A binder for ribosomal-protein-alanine N-acetyltransferase from Bacteroidota faces a chemically mixed site. Nonpolar side chains lie among acidic and basic ones, many of them on loops, so the binder has to cover the greasy patches without burying a charge that has no partner.

The target sequence is: MIIYQSKTIVIREFLPSEEYLFISFFEDKEVTKFLPQLHANDYHQLFEIALKDYHLGSFGRWGIFDANSDLFIGTCLYRPFVEVPEQTEIGYSLIKSYWGMGIGTEVAKALLSYGFAKTKTNEIVALTDLRNTGSQKVLQKLGFKQLNNIKRKGVELNYFLIERSEKLK

The starting design, a 78-residue minibinder, is: MEEKKKELFIVLAELAFEIALLVASDDPNKREKASQIQNELRELVSQVINSGASDEFIRESRKAAAKLYDALNAIYDE

Folding the sequences together gives this model.
């Protein structure tokens, strides 16, 4: 299922045959420098969870693809926020060669539009590594408000929130 | 109702994945603490599978999951 399409990118569900893209993406140390390092078998299990989640509603972990070349660009997610039950989390990671091209902003906007249109959530959140100033600027530009930091798996993270606007449909 | 229960299953699956990483840890203390959380999660999953989809039950189950996640995160602080 395609959840977003533009002239630049496509965001869609992974096919079962595309696990190798997911695993090789997370083996790239530039992609994972702000993420915990896991083993290949752990990423296999996470991919299987992503495939199962596609049958459970409007949440997911999706692939980002170049609209023209069909090349794999990265991953994104829209999932229930475990720490605060009423909130929903977004996230994305891109291959380094696609950084600085406005794609992160486009992905973040697409996830917000999708989430507020497809679910009843009133609050969408994003967590960023304290060193990831690029993602902080993207979130601030989109109207996220910064909350007190949150700790996840031993790491202190920035905690950003955006509320559903009553004026938006 | 069923949509909220499906959302809860997504949360439980993610939590199970995160706990399993610690159960596989080389640190015996982390393994023991993670195994205790894993047992609590199994009990919660059983209750959710066998339950209806009342709003109250779903809210309480999400709070229980968040509490287990807090306990899991505390293991990383040691």

All structures and binding effects here are model predictions, and experiments might show something different. Each mutant is made from, and compared with, the best design so far, called the working design.

## Mutant 1: Y76V

Q: Binder Tyr76, on helix 3, rests against target Lys153. Were the binder to carry Y76V, how would it fare?

A: Likely far worse than the working design. Valine still reaches Lys153, but its short, branched side chain probably covers less of the lysine's hydrocarbon stem than a ring does, and it suits a helix less well.

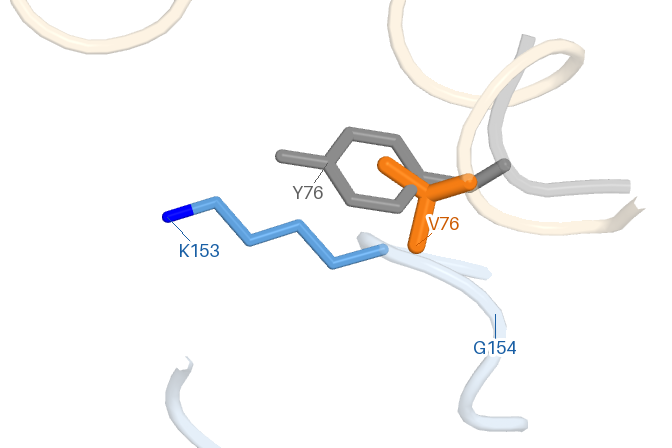
Y76V beside target Lys153 and Gly154, with the old side chain gray, the new one orange and target residues blue. Dashes in these pictures mark polar contacts in a single prediction; the description keeps to bonds found in a majority of the models.

## Mutant 2: R62M and A66Y

Q: On helix 3, binder Arg62 hydrogen-bonds to the backbone of target Phe81 and Pro85, while binder Ala66 grazes target Val82 and Glu83. Is R62M with A66Y likely to gain or lose affinity?

A: Likely to lose it. Tyr66 lies against target Val82 and Pro85, but Met62 finds no lasting contact. The lost backbone bonds may outweigh the added packing, though this mutant cannot separate the two edits.

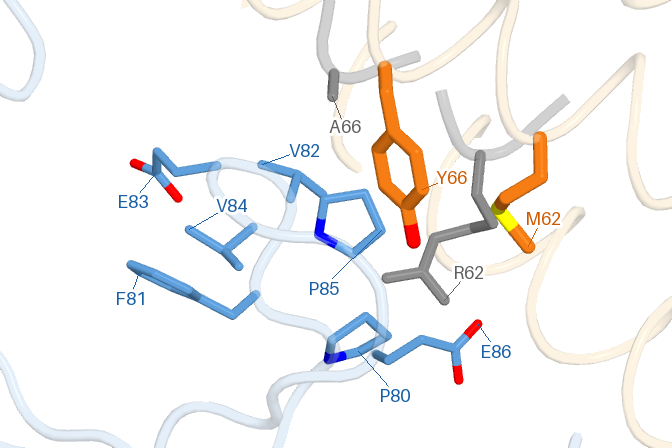
R62M and A66Y along target residues Pro80 to Glu86.

## Mutant 3: R59Y

Q: Binder Arg59, on helix 3, has no consistent contact with the target. Does the R59Y mutant bind more tightly than the working design?

A: Yes, it is predicted to. Tyr59 packs against target Pro85 and Glu86 and hydrogen-bonds to the glutamate. Aromatic rings sit well on proline, so the edit plausibly extends the interface along this loop. R59Y is carried forward.

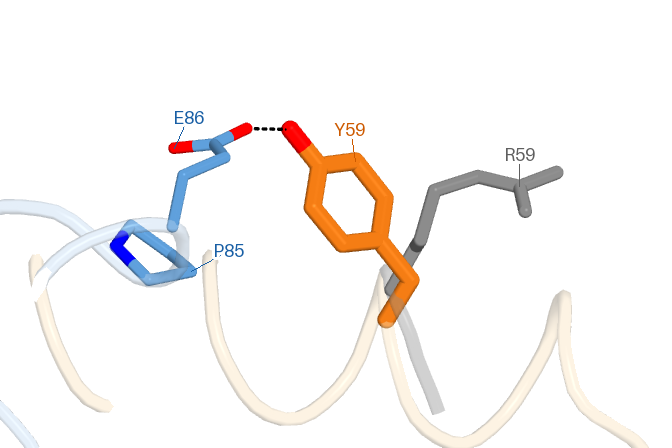
R59Y with target Pro85 and Glu86.

## Mutant 4: Y76F

Q: Y76F removes the hydroxyl from binder Tyr76, which leans on target Lys153. Does the mutant gain or lose affinity?

A: Neither; computed affinity is about the same. Phenylalanine keeps the lysine contact, although binder Asp77 stops packing against target Lys151. Taken with the valine result, this suggests that the ring matters more than the hydroxyl. The working design keeps Tyr76.

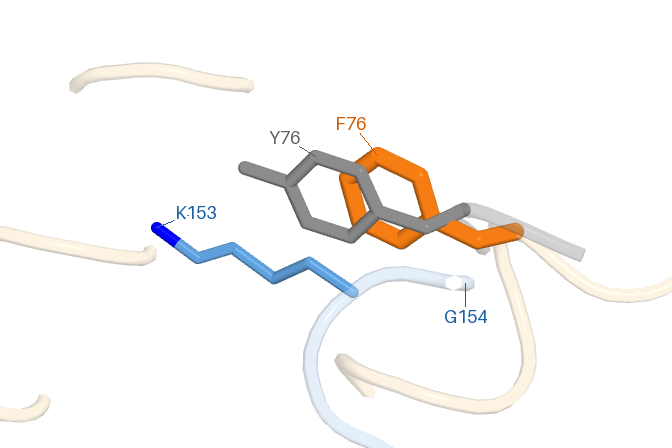
Y76F with target Lys153 and Gly154.

## Mutant 5: V11K and K63W

Q: Binder Val11, on helix 1, sits against target Pro80 and Val82, and binder Lys63, on helix 3, just brushes target Pro85. If V11K and K63W are introduced, what happens to binding?

A: Predicted binding falls sharply. The mutant cannot be placed reliably on the target, so there are no new contacts to read. A charge on a nonpolar patch or a bulky tryptophan beside the loop could be responsible.

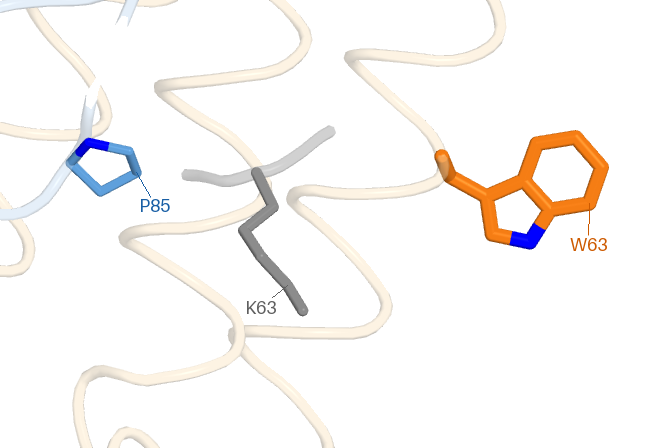
K63W near target Pro85, with the mutant laid onto the working design's pose.

## Mutant 6: Y59L and R62V

Q: Binder Tyr59 contacts target Pro85 and Glu86, and binder Arg62 bonds to the backbone of the same loop. How would a binder carrying Y59L and R62V fare?

A: Likely far worse, and no dependable bound arrangement emerges. Neither new side chain can form hydrogen bonds, which may release the loop, but each edit's share is unknown.

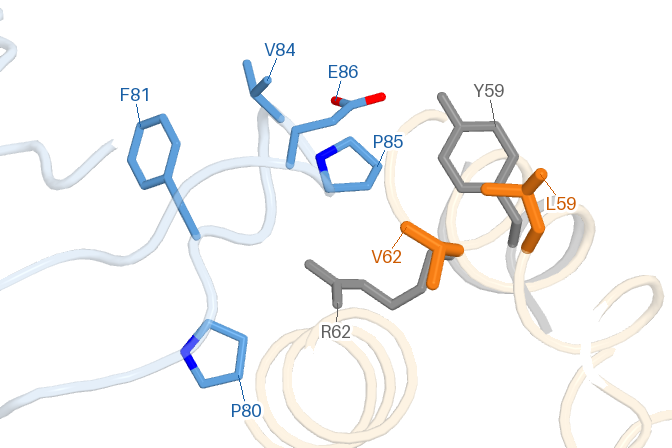
Y59L and R62V overlaid on the working design's pose, near target Phe81, Pro85 and Glu86.

## Mutant 7: F17Q

Q: Binder Phe17, on helix 1, covers Asp42, Gln45, Leu46 and Ile49 on a target helix. Is F17Q likely to gain or lose affinity?

A: Likely to lose a great deal. Glutamine only skims those residues, and binder Ile10 loses its contact with target Asp53. A flexible, polar amide is probably a poor substitute for a broad ring over leucine and isoleucine.

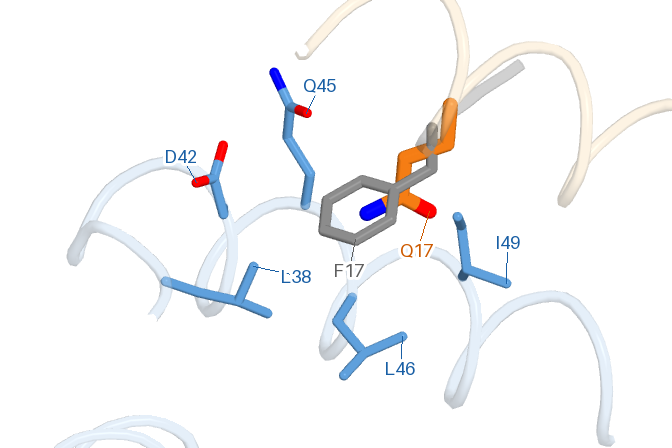
F17Q facing target Leu38, Asp42, Gln45, Leu46 and Ile49.

## Mutant 8: F17R

Q: The patch under binder Phe17 includes an acid, target Asp42. Does the F17R mutant bind more tightly than the working design?

A: No, less tightly in the prediction. Arg17 packs only against target Ile49 and makes no salt bridge with Asp42. Its long stem may replace a little of the ring's nonpolar surface, which would fit a smaller loss than with glutamine.

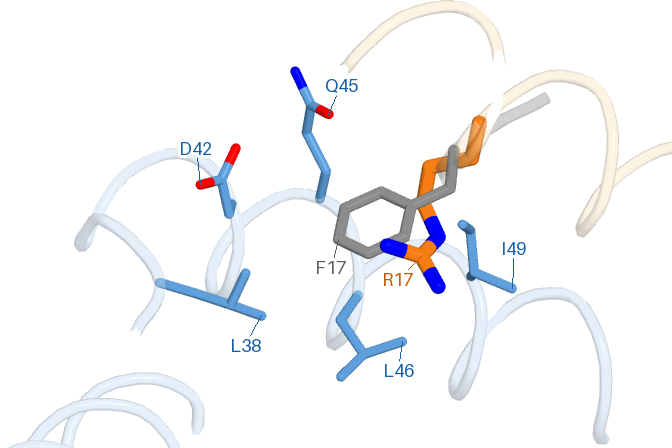
F17R facing target Leu38, Asp42, Gln45, Leu46 and Ile49.

## Mutant 9: E18Q and Y76F

Q: Binder Glu18, on helix 1, forms a salt bridge with target Lys153, the lysine that binder Tyr76 touches. Does E18Q with Y76F gain or lose affinity?

A: It loses predicted affinity. Gln18 hydrogen-bonds to Lys153, and Phe76 contacts target Lys153 and Gly154. Since Y76F alone changes little, E18Q is the likelier cause, presumably because a neutral amide gives up the attraction between opposite charges.

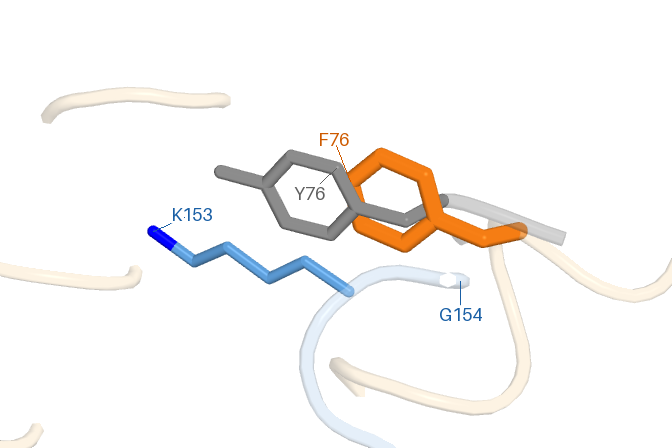
The Y76F edit of this pair, with target Lys153 and Gly154.

## Mutant 10: Y69D

Q: Binder Tyr69, on helix 3, spans two target loops, touching Val82 and Glu83 on one and hydrogen-bonding to Arg152 on the other. Were the binder to carry Y69D, how would it fare?

A: Likely far worse. Asp69 still touches Val82 but loses Arg152 and sits close to the negative Glu83. Aspartate seems too short to bridge the loops, and charge repulsion probably adds to the cost.

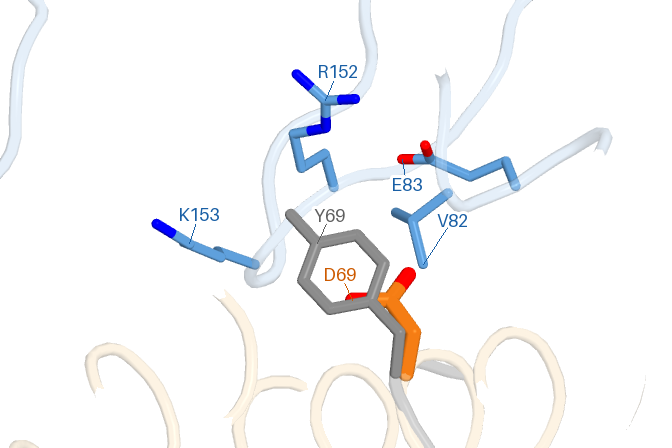
Y69D among target Val82, Glu83, Arg152 and Lys153.

## Mutant 11: R62F

Q: Binder Arg62 both rests on target Pro85 and bonds to the backbone of target Phe81 and Pro85. Is R62F likely to gain or lose affinity?

A: Likely to lose it. Phenylalanine keeps the proline contact but cannot donate hydrogen bonds to backbone carbonyls. Binder Tyr59 also loses its packing on Pro85 and its bond to target Glu86, so arginine may help seat its neighbour.

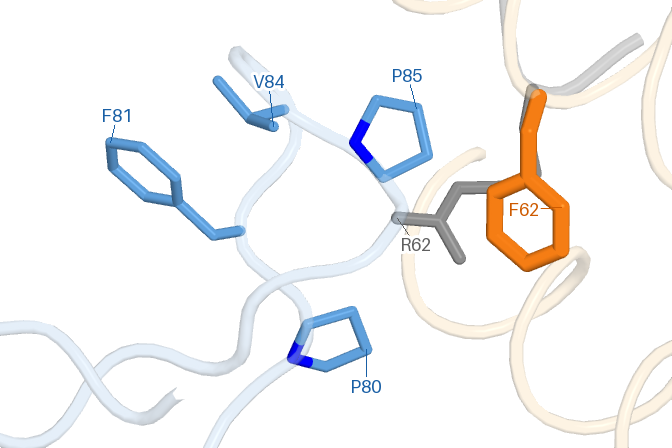
R62F with target Pro80, Phe81, Val84 and Pro85.

## Mutant 12: R62Q

Q: R62Q puts a neutral hydrogen-bond donor where binder Arg62 meets the target's loop backbone. Does this mutant bind more tightly than the working design?

A: No, it is expected to bind less tightly. Gln62 touches target Pro85 without making the backbone bonds, and binder Tyr59 loosens as it does with R62F. Polarity alone appears insufficient without arginine's reach and geometry.

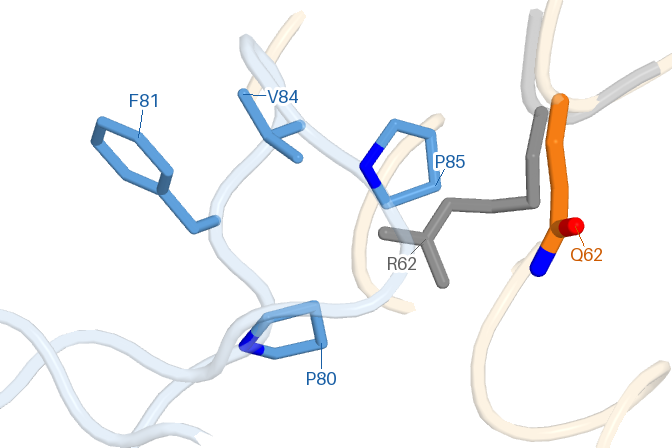
R62Q with target Pro80, Phe81, Val84 and Pro85.

## Mutant 13: Y59F and R62I

Q: Binder Tyr59 hydrogen-bonds to target Glu86, and binder Arg62 to the nearby target backbone. Suppose Y59F and R62I go in together: what happens to binding?

A: Modelled binding drops steeply, and the binder's placement becomes uncertain. Keeping a ring at position 59 is apparently not enough when both side chains lose their hydrogen-bonding groups, though neither edit can be blamed alone.

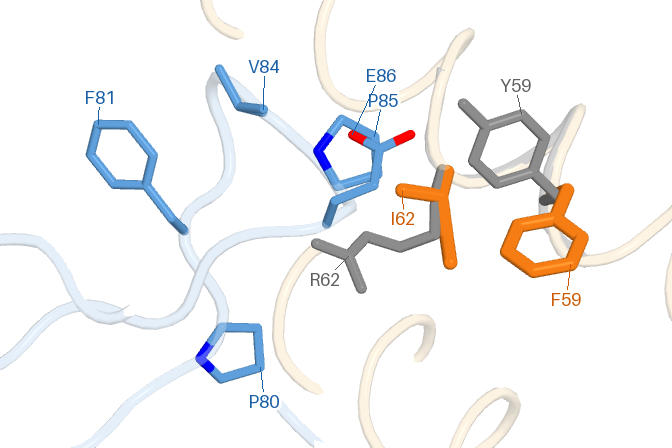
Y59F and R62I superimposed on the working design's pose, near target Phe81, Pro85 and Glu86.

## Mutant 14: V11M

Q: Binder Val11 nestles against target Pro80 and Val82. Does V11M, longer but still nonpolar, gain or lose affinity?

A: It is predicted to lose heavily. Met11 touches the same residues, but contacts shift on helix 3: binder Ala66 and Tyr69 gain some, while binder Tyr59 and Arg62 lose their bonds to target Glu86 and Phe81, respectively. The extra length may push the loop out of register with the binder.

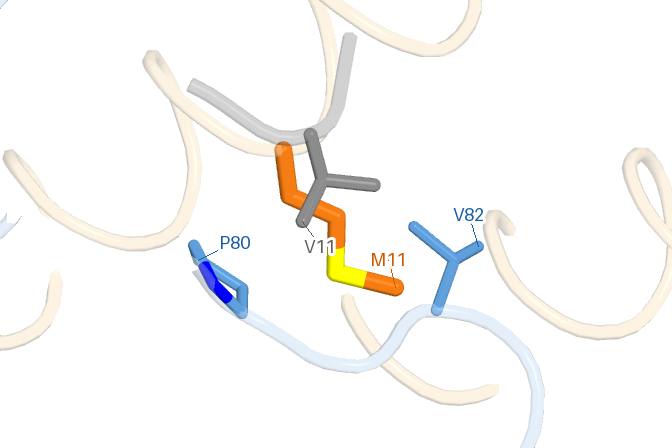
V11M against target Pro80 and Val82.

## Mutant 15: E14R

Q: Binder Glu14, on helix 1, forms salt bridges with target Arg61 and Arg79. How would the binder fare with the charge reversal E14R?

A: Likely better than the working design. Arg14 forms a salt bridge with target Glu89 and packs against target Arg79 and Val82. These contacts may outweigh the lost bridges and the nearby positive charges of target Arg79 and Arg152, but the contacts alone do not settle that balance. E14R is carried forward.

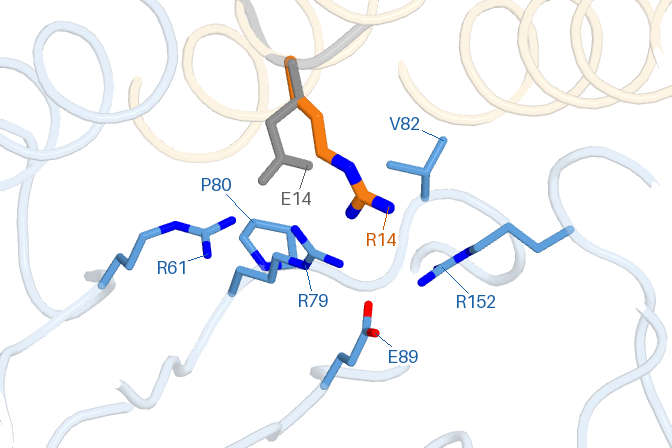
E14R among target Arg61, Arg79, Val82, Glu89 and Arg152.

## Mutant 16: K5E and A13T

Q: On helix 1, binder Lys5 makes no regular target contact, and binder Ala13 only just reaches target Ile49. Is K5E with A13T likely to gain or lose affinity?

A: Likely to gain it. Thr13 packs against Ile49, while Glu5 stays out of steady contact. Threonine may fill a small gap, but K5E could contribute through overall charge or helix stability, and neither is tested alone. Both edits join the working design.

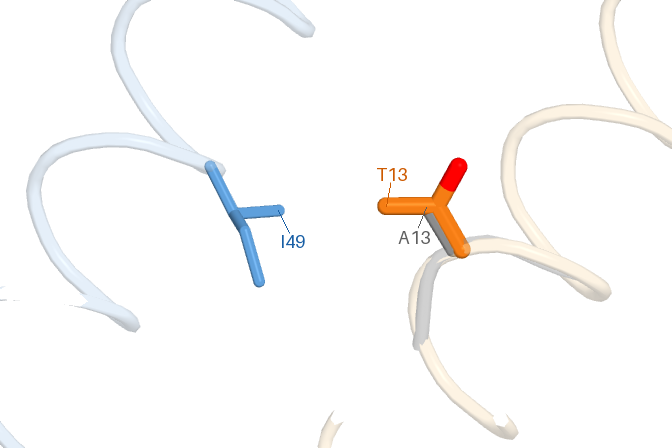
A13T beside target Ile49.

## Mutant 17: E7Q

Q: Binder Glu7, on helix 1, lies against target Phe59 and Pro80. Does the E7Q mutant bind more tightly than the working design?

A: No, about as tightly in the prediction. Gln7 keeps both contacts, which suggests that shape matters more than charge here. The working design keeps Glu7.

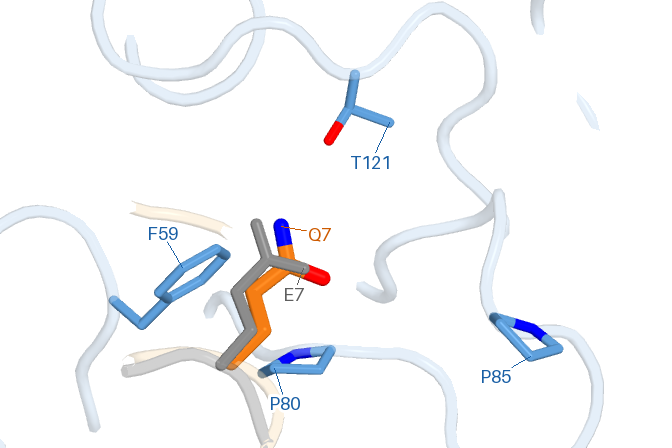
E7Q with target Phe59, Pro80, Pro85 and Thr121.

## The resulting design

The best design overall carries K5E, A13T, E14R and R59Y. It is predicted to bind far better than the starting design, and its interface is modelled with confidence.

Its sequence is: MEEKEKELFIVLTRLAFEIALLVASDDPNKREKASQIQNELRELVSQVINSGASDEFIYESRKAAAKLYDALNAIYDE

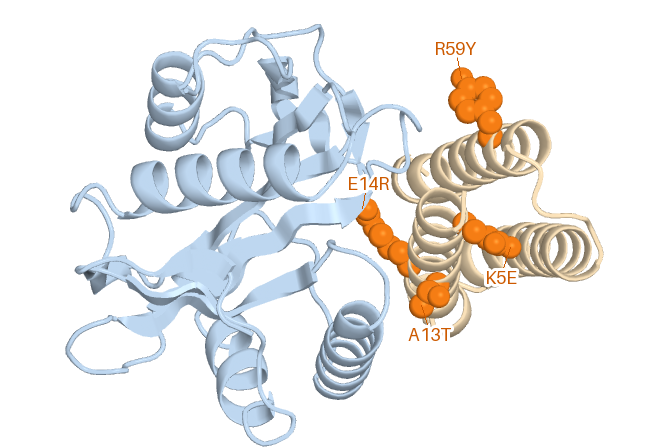
The whole final complex, with the target pale blue, the binder pale orange and side chains that differ from the start as orange spheres.

## What this target wants

On binder helix 1, the predictions favor a broad nonpolar ring at position 17 over target Leu46 and Ile49, and a compact valine at 11 against target Pro80 and Val82. They prefer arginine to glutamate at 14, where it reaches target Glu89, and appear to want an acid at 18 for target Lys153. Binder Thr13 and Glu5 are favored as a pair, while position 7 accepts glutamate or glutamine.

On helix 3, they favor side chains that both pack and hydrogen-bond: Tyr59 at target Pro85 and Glu86, Arg62 at the backbone of target Phe81, and Tyr69 between target Val82 and Arg152. Position 76 does well with either tyrosine or phenylalanine against target Lys153.

The predictions argue against polar replacements at binder position 17, a longer side chain at 11, aspartate at 69, valine at 76 and giving up arginine at 62.